Target, a response regulator from the Parcubacteria group: MRKILIIEDEQMLANMYRDKLEREGLEVLTAATSEEGFQKAKAEKPDAILLDIILQNTNGLSFLWKKQDDPDIASIPVIAFSNFEDPKVKREALTLGACAYLLKTSHTPKDIVSQLKSCMLPENNPNENNPNN

Starting nanobody, numbered sequentially along its chain: QVQLVQSGGGLVQAGGSLRLSCAASVRLSSMFYIGWYRQAPGKQRELVADIFGYGRKYYADSGKGRFTISRDNAKNTVYLQMNRLKPEDTAVYYCHALVFIRGIEDAWGQGTQVTVSS

Here is the predicted structure of the unmutated complex.
Amino acid sequence: MRKILIIEDEQMLANMYRDKLEREGLEVLTAATSEEGFQKAKAEKPDAILLDIILQNTNGLSFLWKKQDDPDIASIPVIAFSNFEDPKVKREALTLGACAYLLKTSHTPKDIVSQLKSCMLPENNPNENNPNN
Amino acid sequence: QVQLVQSGGGLVQAGGSLRLSCAASVRLSSMFYIGWYRQAPGKQRELVADIFGYGRKYYADSGKGRFTISRDNAKNTVYLQMNRLKPEDTAVYYCHALVFIRGIEDAWGQGTQVTVSS
Repeated sequence: MRKILIIEDEQMLANMYRDKLEREGLEVLTAATSEEGFQKAKAEKPDAILLDIILQNTNGLSFLWKKQDDPDIASIPVIAFSNFEDPKVKREALTLGACAYLLKTSHTPKDIVSQLKSCMLPENNPNENNPNN
Repeated sequence: QVQLVQSGGGLVQAGGSLRLSCAASVRLSSMFYIGWYRQAPGKQRELVADIFGYGRKYYADSGKGRFTISRDNAKNTVYLQMNRLKPEDTAVYYCHALVFIRGIEDAWGQGTQVTVSS
């Protein structure tokens, strides 16, 4: 069973996505902050991370920034997943090694699972070729 | 609404320096992104330098090595220090921010003219 870490500060949304992804056959962990997410990624070594980069009162891109320099978790694929899309924010997330940038309002649970599975393939994970990326 | 109020700018001889200021109506810690853009007459607006809230800075090639973006959280102000100015730096400069309050709001400063004489 694939293990997914969701980093989302709104608990109702985090619980909703956990329930939907568990129905698709995934084991799901949640974190409410970028820092909690970083610690859980190191402890649990999930197969992929679903990251809300627009966290209230913080910048979720800090997770990607720290991850790219940590050899324990640098290769774990990350999907940026947000209510907001701006070209500068999307570019920065992808530059920091996100596999994809998805709008929450545009994707079903099956779409998210499909993207997670795609990003778990080494050829689709930008972090496999640059542990410092 | 988030408001950005610009100051600085003006006329300077080539080789000179200017510092542009962009004062925000909210705390800079709420800012996801702050960028400086410029627009010369008849040209499209272009990025000069930016900083993301987590601290990463970028400089466009046109000002790299000459321009420095910085911020002062106590004054809620972002600066663009421009050194060794050239006539081709002549433009209206704008600051732009993306701010998270109850969603992302974007804001633009009013613009400030920079004129570099040869």

The target site combines a helical surface, where L61, W65, V89 and L96 lie near the charged K88 and E92, with loops bearing I54, N59, F84 and D86. The binder's CDR2 initially meets the helices, CDR3 meets the loops, and CDR1 reaches both. All structures and binding outcomes here are computed, not measured.

## Design 1

Under F32->N + Y33->Q + F100->Q, the interface is predicted to weaken. Binder F32 had rested against target I53, I54, N59, L61 and V89, binder Y33 against target K88, and binder F100 against target I54 and Q56. The variant cannot be placed reliably. Replacing aromatic rings with amides probably sacrifices nonpolar burial.

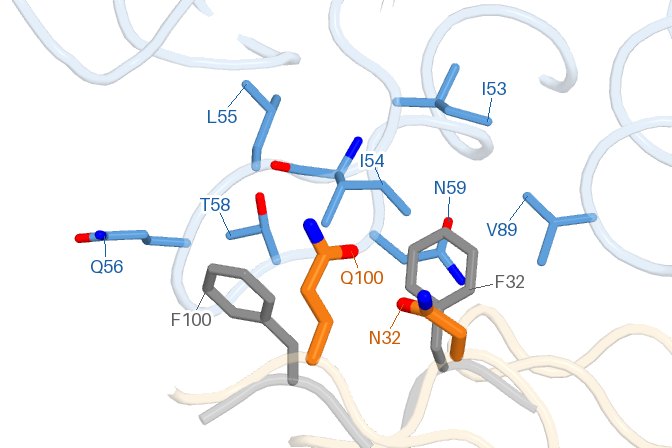
F32->N + F100->Q overlaid on the earlier pose near target I54, N59 and V89, with old side chains gray, new ones orange and target residues blue. Each close-up shows one of several predicted models, with close polar atoms joined by dashes; the text goes by what most predictions agree on, which may be fewer bonds.

## Design 2

With G53->T + K57->P + I104->T, predicted affinity decreases. The main contact at stake is that of binder I104 with target I54 and F84, and the new geometry is uncertain. Threonine offers less hydrophobic surface, although either CDR2 mutation could also strain the backbone.

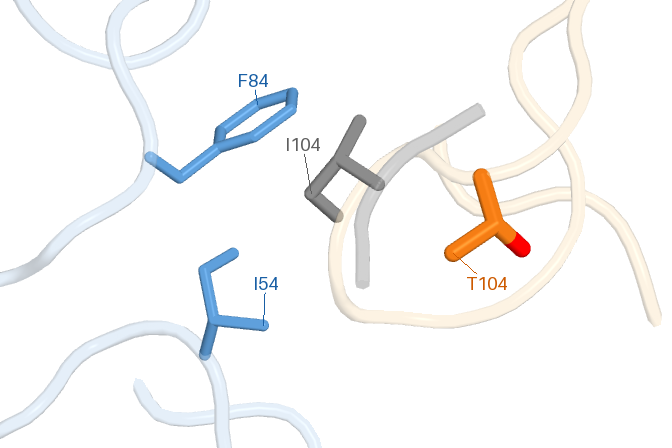
I104->T beside target I54 and F84.

## Design 3

The computed change in binding for R56->Y is a decrease. Binder R56 had formed a salt bridge with target E92, which neutral tyrosine cannot reproduce. Its bulky ring may also fit poorly, but no dependable pose is available to show this.

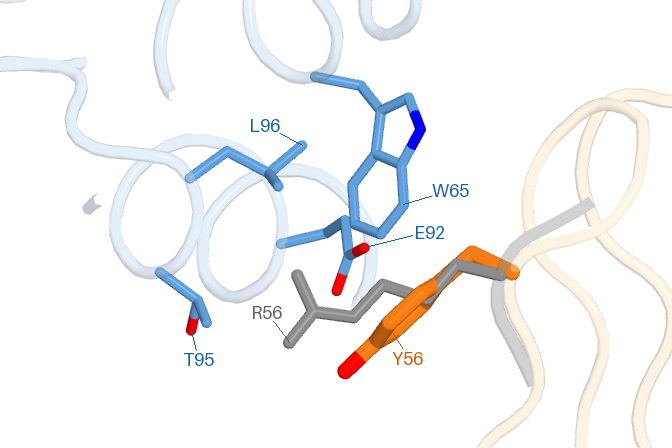
R56->Y overlaid on the earlier pose near target W65 and E92.

## Design 4

After F52->L, the binder shows a predicted loss in affinity relative to the best design so far, still the starting sequence. Binder F52 had lain against target L61, K88 and E92. Leucine's placement is unresolved, but the loss suggests that hydrophobicity cannot substitute for the broad, flat ring.

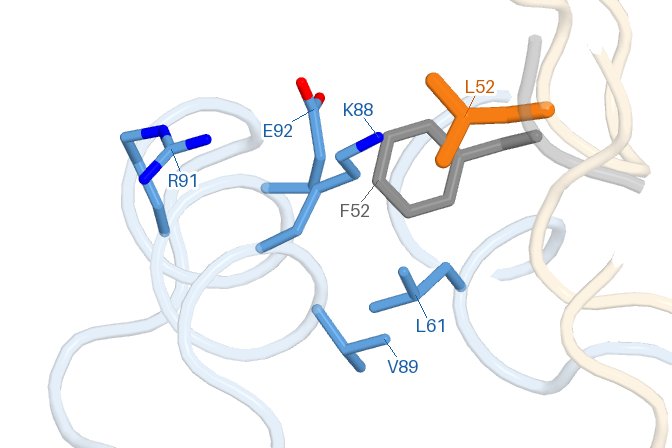
F52->L among target L61, K88 and E92.

## Design 5

Modelled binding improves after R56->H + D106->N, and both mutations are carried forward. Binder H56 exchanges the salt bridge to target E92 for a hydrogen bond and adds packing against target W65. Binder L98 also reaches target K88. Binder position 106 has no persistent contact before or after, and this comparison cannot apportion the gain.

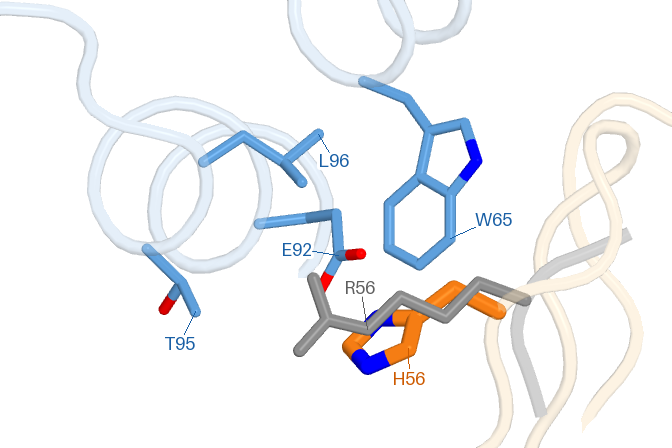
R56->H beside target W65 and E92.

## Design 6

The binder with Y33->E + F52->A + H56->I is expected to bind far less tightly than the best design so far. Its pose is uncertain. The mutations remove the binder F52 ring from target L61, V89 and E92, abolish the histidine's hydrogen bond to target E92, and replace the tyrosine lying against target K88. Any of these losses could contribute.

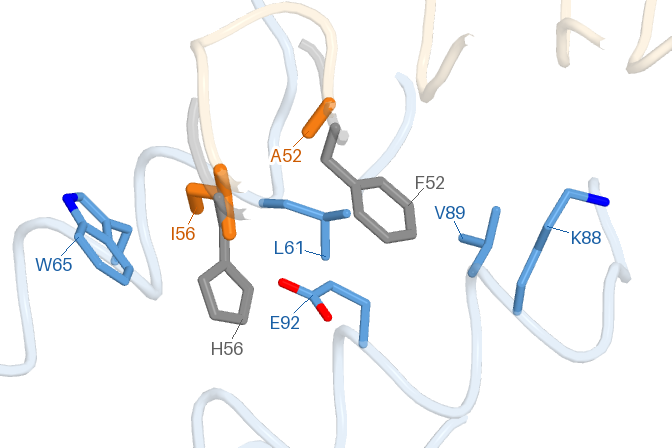
H56->I + F52->A overlaid on the earlier pose near target L61, W65 and E92.

## Design 7

Under Y54->A, the modelled interface becomes much weaker. Binder Y54 had nestled among target L61, S62, W65 and L96 while hydrogen bonding to target E92. A methyl group can supply neither interaction, and no reliable pose remains, suggesting that this tyrosine is an anchor.

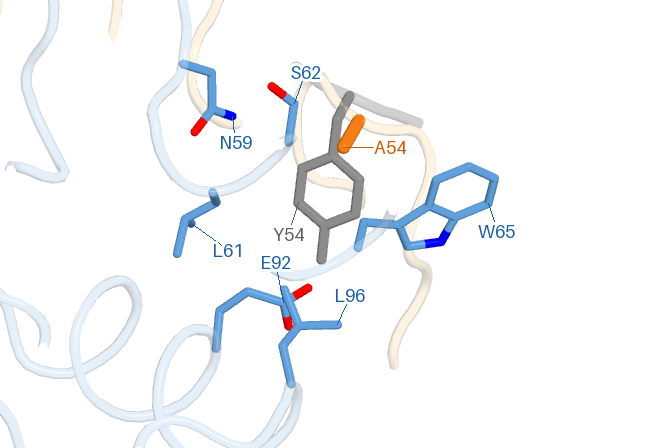
Y54->A among target L61, W65, E92 and L96.

## Design 8

With Y54->K, predicted affinity falls sharply. Lysine could in principle pair with target E92, yet no convincing arrangement emerges. As with alanine, the likely problem is the missing ring against target L61, W65 and L96.

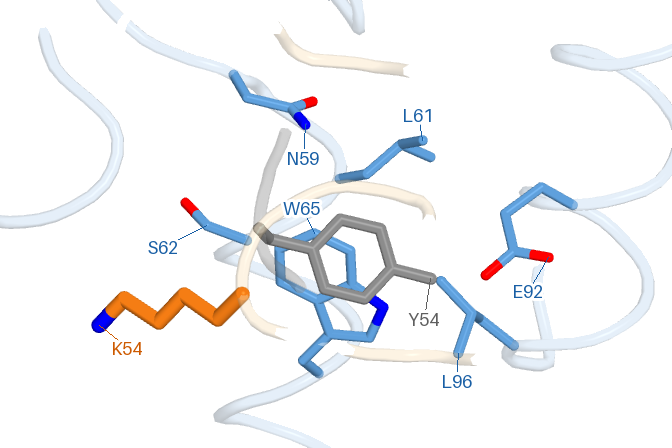
Y54->K among target L61, W65, E92 and L96.

## Design 9

For G53->K, the computed effect is reduced binding. Both glycine and lysine only graze target N59, so the contacts do not explain the loss.

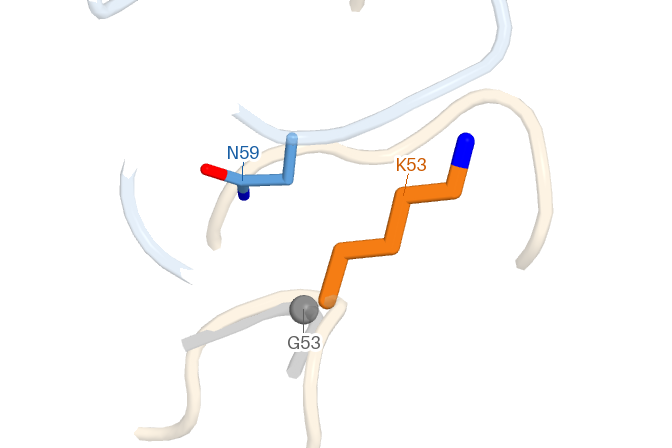
G53->K near target N59.

## Design 10

After E105->R, the binder shows a predicted gain in affinity, and the mutation is kept. Neither side chain contacts the target consistently. The charge reversal might act through longer-range electrostatics or the shape of CDR3.

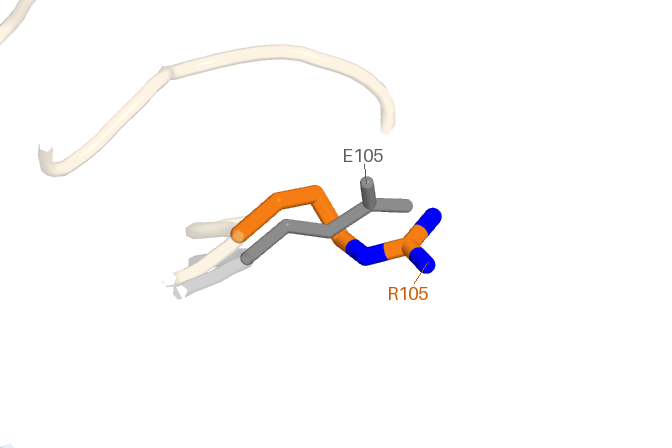
E105->R, with no target residue close enough to be drawn.

## Design 11

Modelled binding deteriorates greatly after H56->R. Arginine restores the salt bridge to target E92 but gives up target W65, while target K88 loses its hydrogen bond with binder H96 and its packing with binder L98. This isolated reversion favors histidine in the present background and suggests that the salt bridge does not repay those losses.

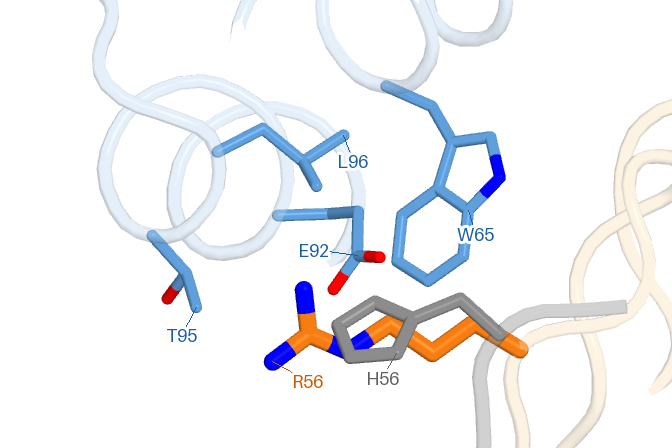
H56->R beside target W65 and E92.

## Design 12

The binder with Y33->L + F52->Y is predicted to bind much more weakly than the best design so far. Binder L33 still touches target K88. Binder Y52 hydrogen bonds to that lysine's backbone but lacks phenylalanine's packing against target L61 and V89. Target K88 also trades binder H96 and L98 for the framework residues Y37 and L47. The new contacts apparently fail to offset those lost.

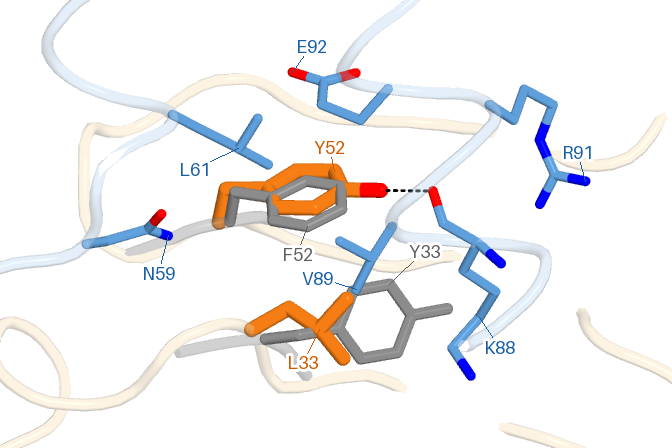
F52->Y + Y33->L near target L61, K88 and V89.

## Design 13

Under Y33->N + F52->Y + Y54->F, the predicted interface becomes far weaker. No pose can be trusted. Phenylalanine at binder position 54 keeps the ring but lacks the hydroxyl for bonding to target E92. That hydroxyl's value is not isolated, because mutating binder positions 33 and 52 was already costly in design 12.

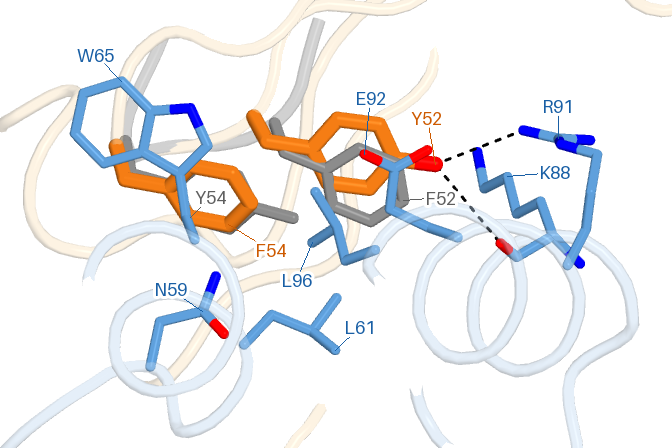
Y54->F + F52->Y near target L61, W65, K88 and E92.

## Design 14

With F32->Q + I104->Y, affinity is expected to drop steeply. Binder F32 had covered target I54, N59, L61 and V89, and binder I104 had met target I54 and F84. The new contacts are undetermined. Glutamine may be too polar for the first patch, or tyrosine too large for the second.

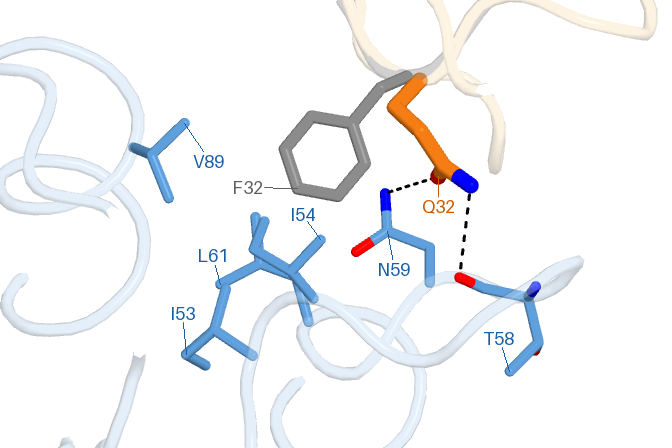
F32->Q among target I54, N59, L61 and V89.

## Design 15

Computed binding for H96->N + F100->L is about unchanged, and the pair is not kept. Binder N96 loses histidine's hydrogen bond to target K88. Binder L100 settles against target I54, T58 and N59, a loop that phenylalanine had only brushed, and the binder F32 backbone regains a hydrogen bond to target N59. Gains and losses may cancel.

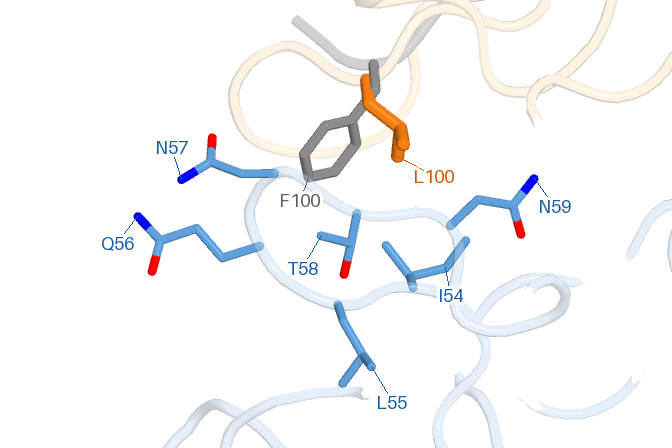
F100->L beside target I54, T58 and N59.

## Design 16

After G53->S + H56->R + F100->I, predicted affinity rises, and all three mutations are carried forward. Binder S53 hydrogen bonds to target N59, and binder I100 fits against target N57, T58 and N59. Binder R56 retains target W65, unlike in design 11, but loses the bond to target E92. Binder Y33 gains a hydrogen bond to target D86, while binder F32 and F52 leave target L61. Since H56->R alone was unfavorable, closer engagement of the target loops plausibly drives the gain.

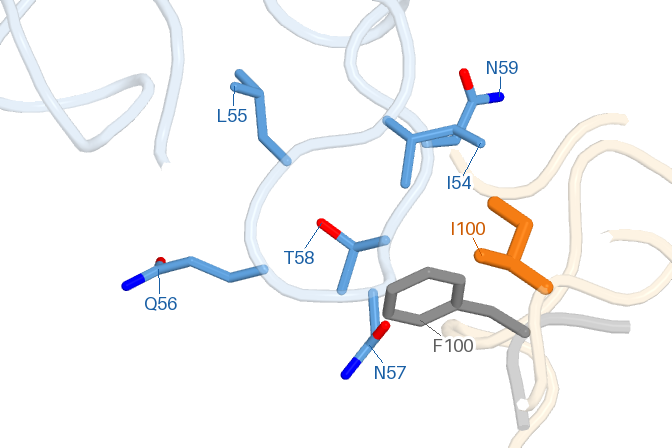
F100->I beside target N57, T58 and N59.

## Design 17

Modelled binding improves after L28->F + I104->V, and both mutations are kept. Binder position 28 makes no lasting target contact in either form. The shorter binder V104 retains target F84 but no longer reaches target I54. These contacts leave the gain unexplained.

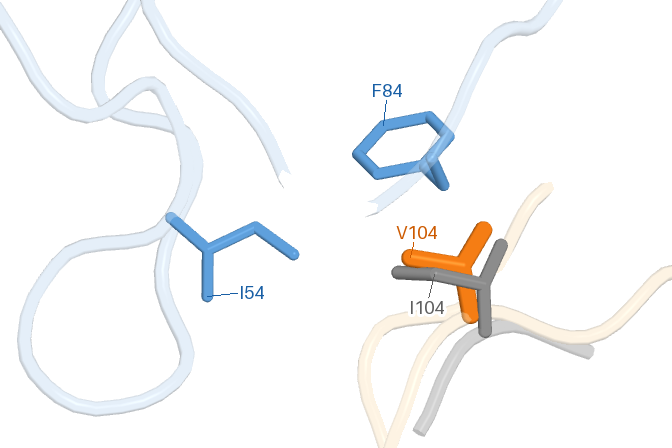
I104->V beside target I54 and F84.

## The final design and the target's preferences

Design 17 is the best overall, with a confidently modelled interface and far better predicted binding than the start. Its net mutations are L28->F + G53->S + F100->I + I104->V + E105->R + D106->N.

Final sequence: QVQLVQSGGGLVQAGGSLRLSCAASVRFSSMFYIGWYRQAPGKQRELVADIFSYGRKYYADSGKGRFTISRDNAKNTVYLQMNRLKPEDTAVYYCHALVIIRGVRNAWGQGTQVTVSS

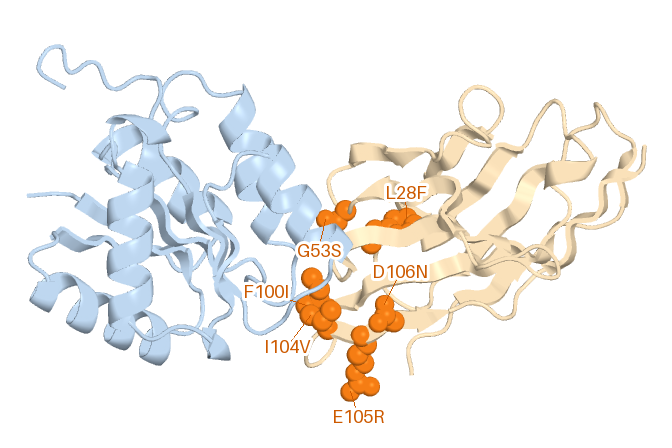
The final complex, with the target pale blue, the binder pale orange and side chains that differ from the start as orange spheres.

The predictions favor an aromatic core on the binder. The clearest evidence supports Y54, against target L61, W65 and L96 and bonded to E92, and F52, against target K88 and E92. Binder F32 and Y33 also appear important, although they were mutated only in combinations. Polar partners surround this core: binder Y37 and D50 engage target K88, and binder R56 and Y58 engage target E92. Binder position 56 accepts histidine or arginine depending on context, and the favored versions touch target W65.

Facing the target loops, the predictions favor combinations with a small hydrogen-bonding residue at binder position 53 and branched aliphatic residues at 100 and 104. They also favor arginine over glutamate at binder position 105, despite no stable contact. They argue against lysine at 53, tyrosine at 56 and, above all, replacing the binder's core rings with small, polar or charged side chains.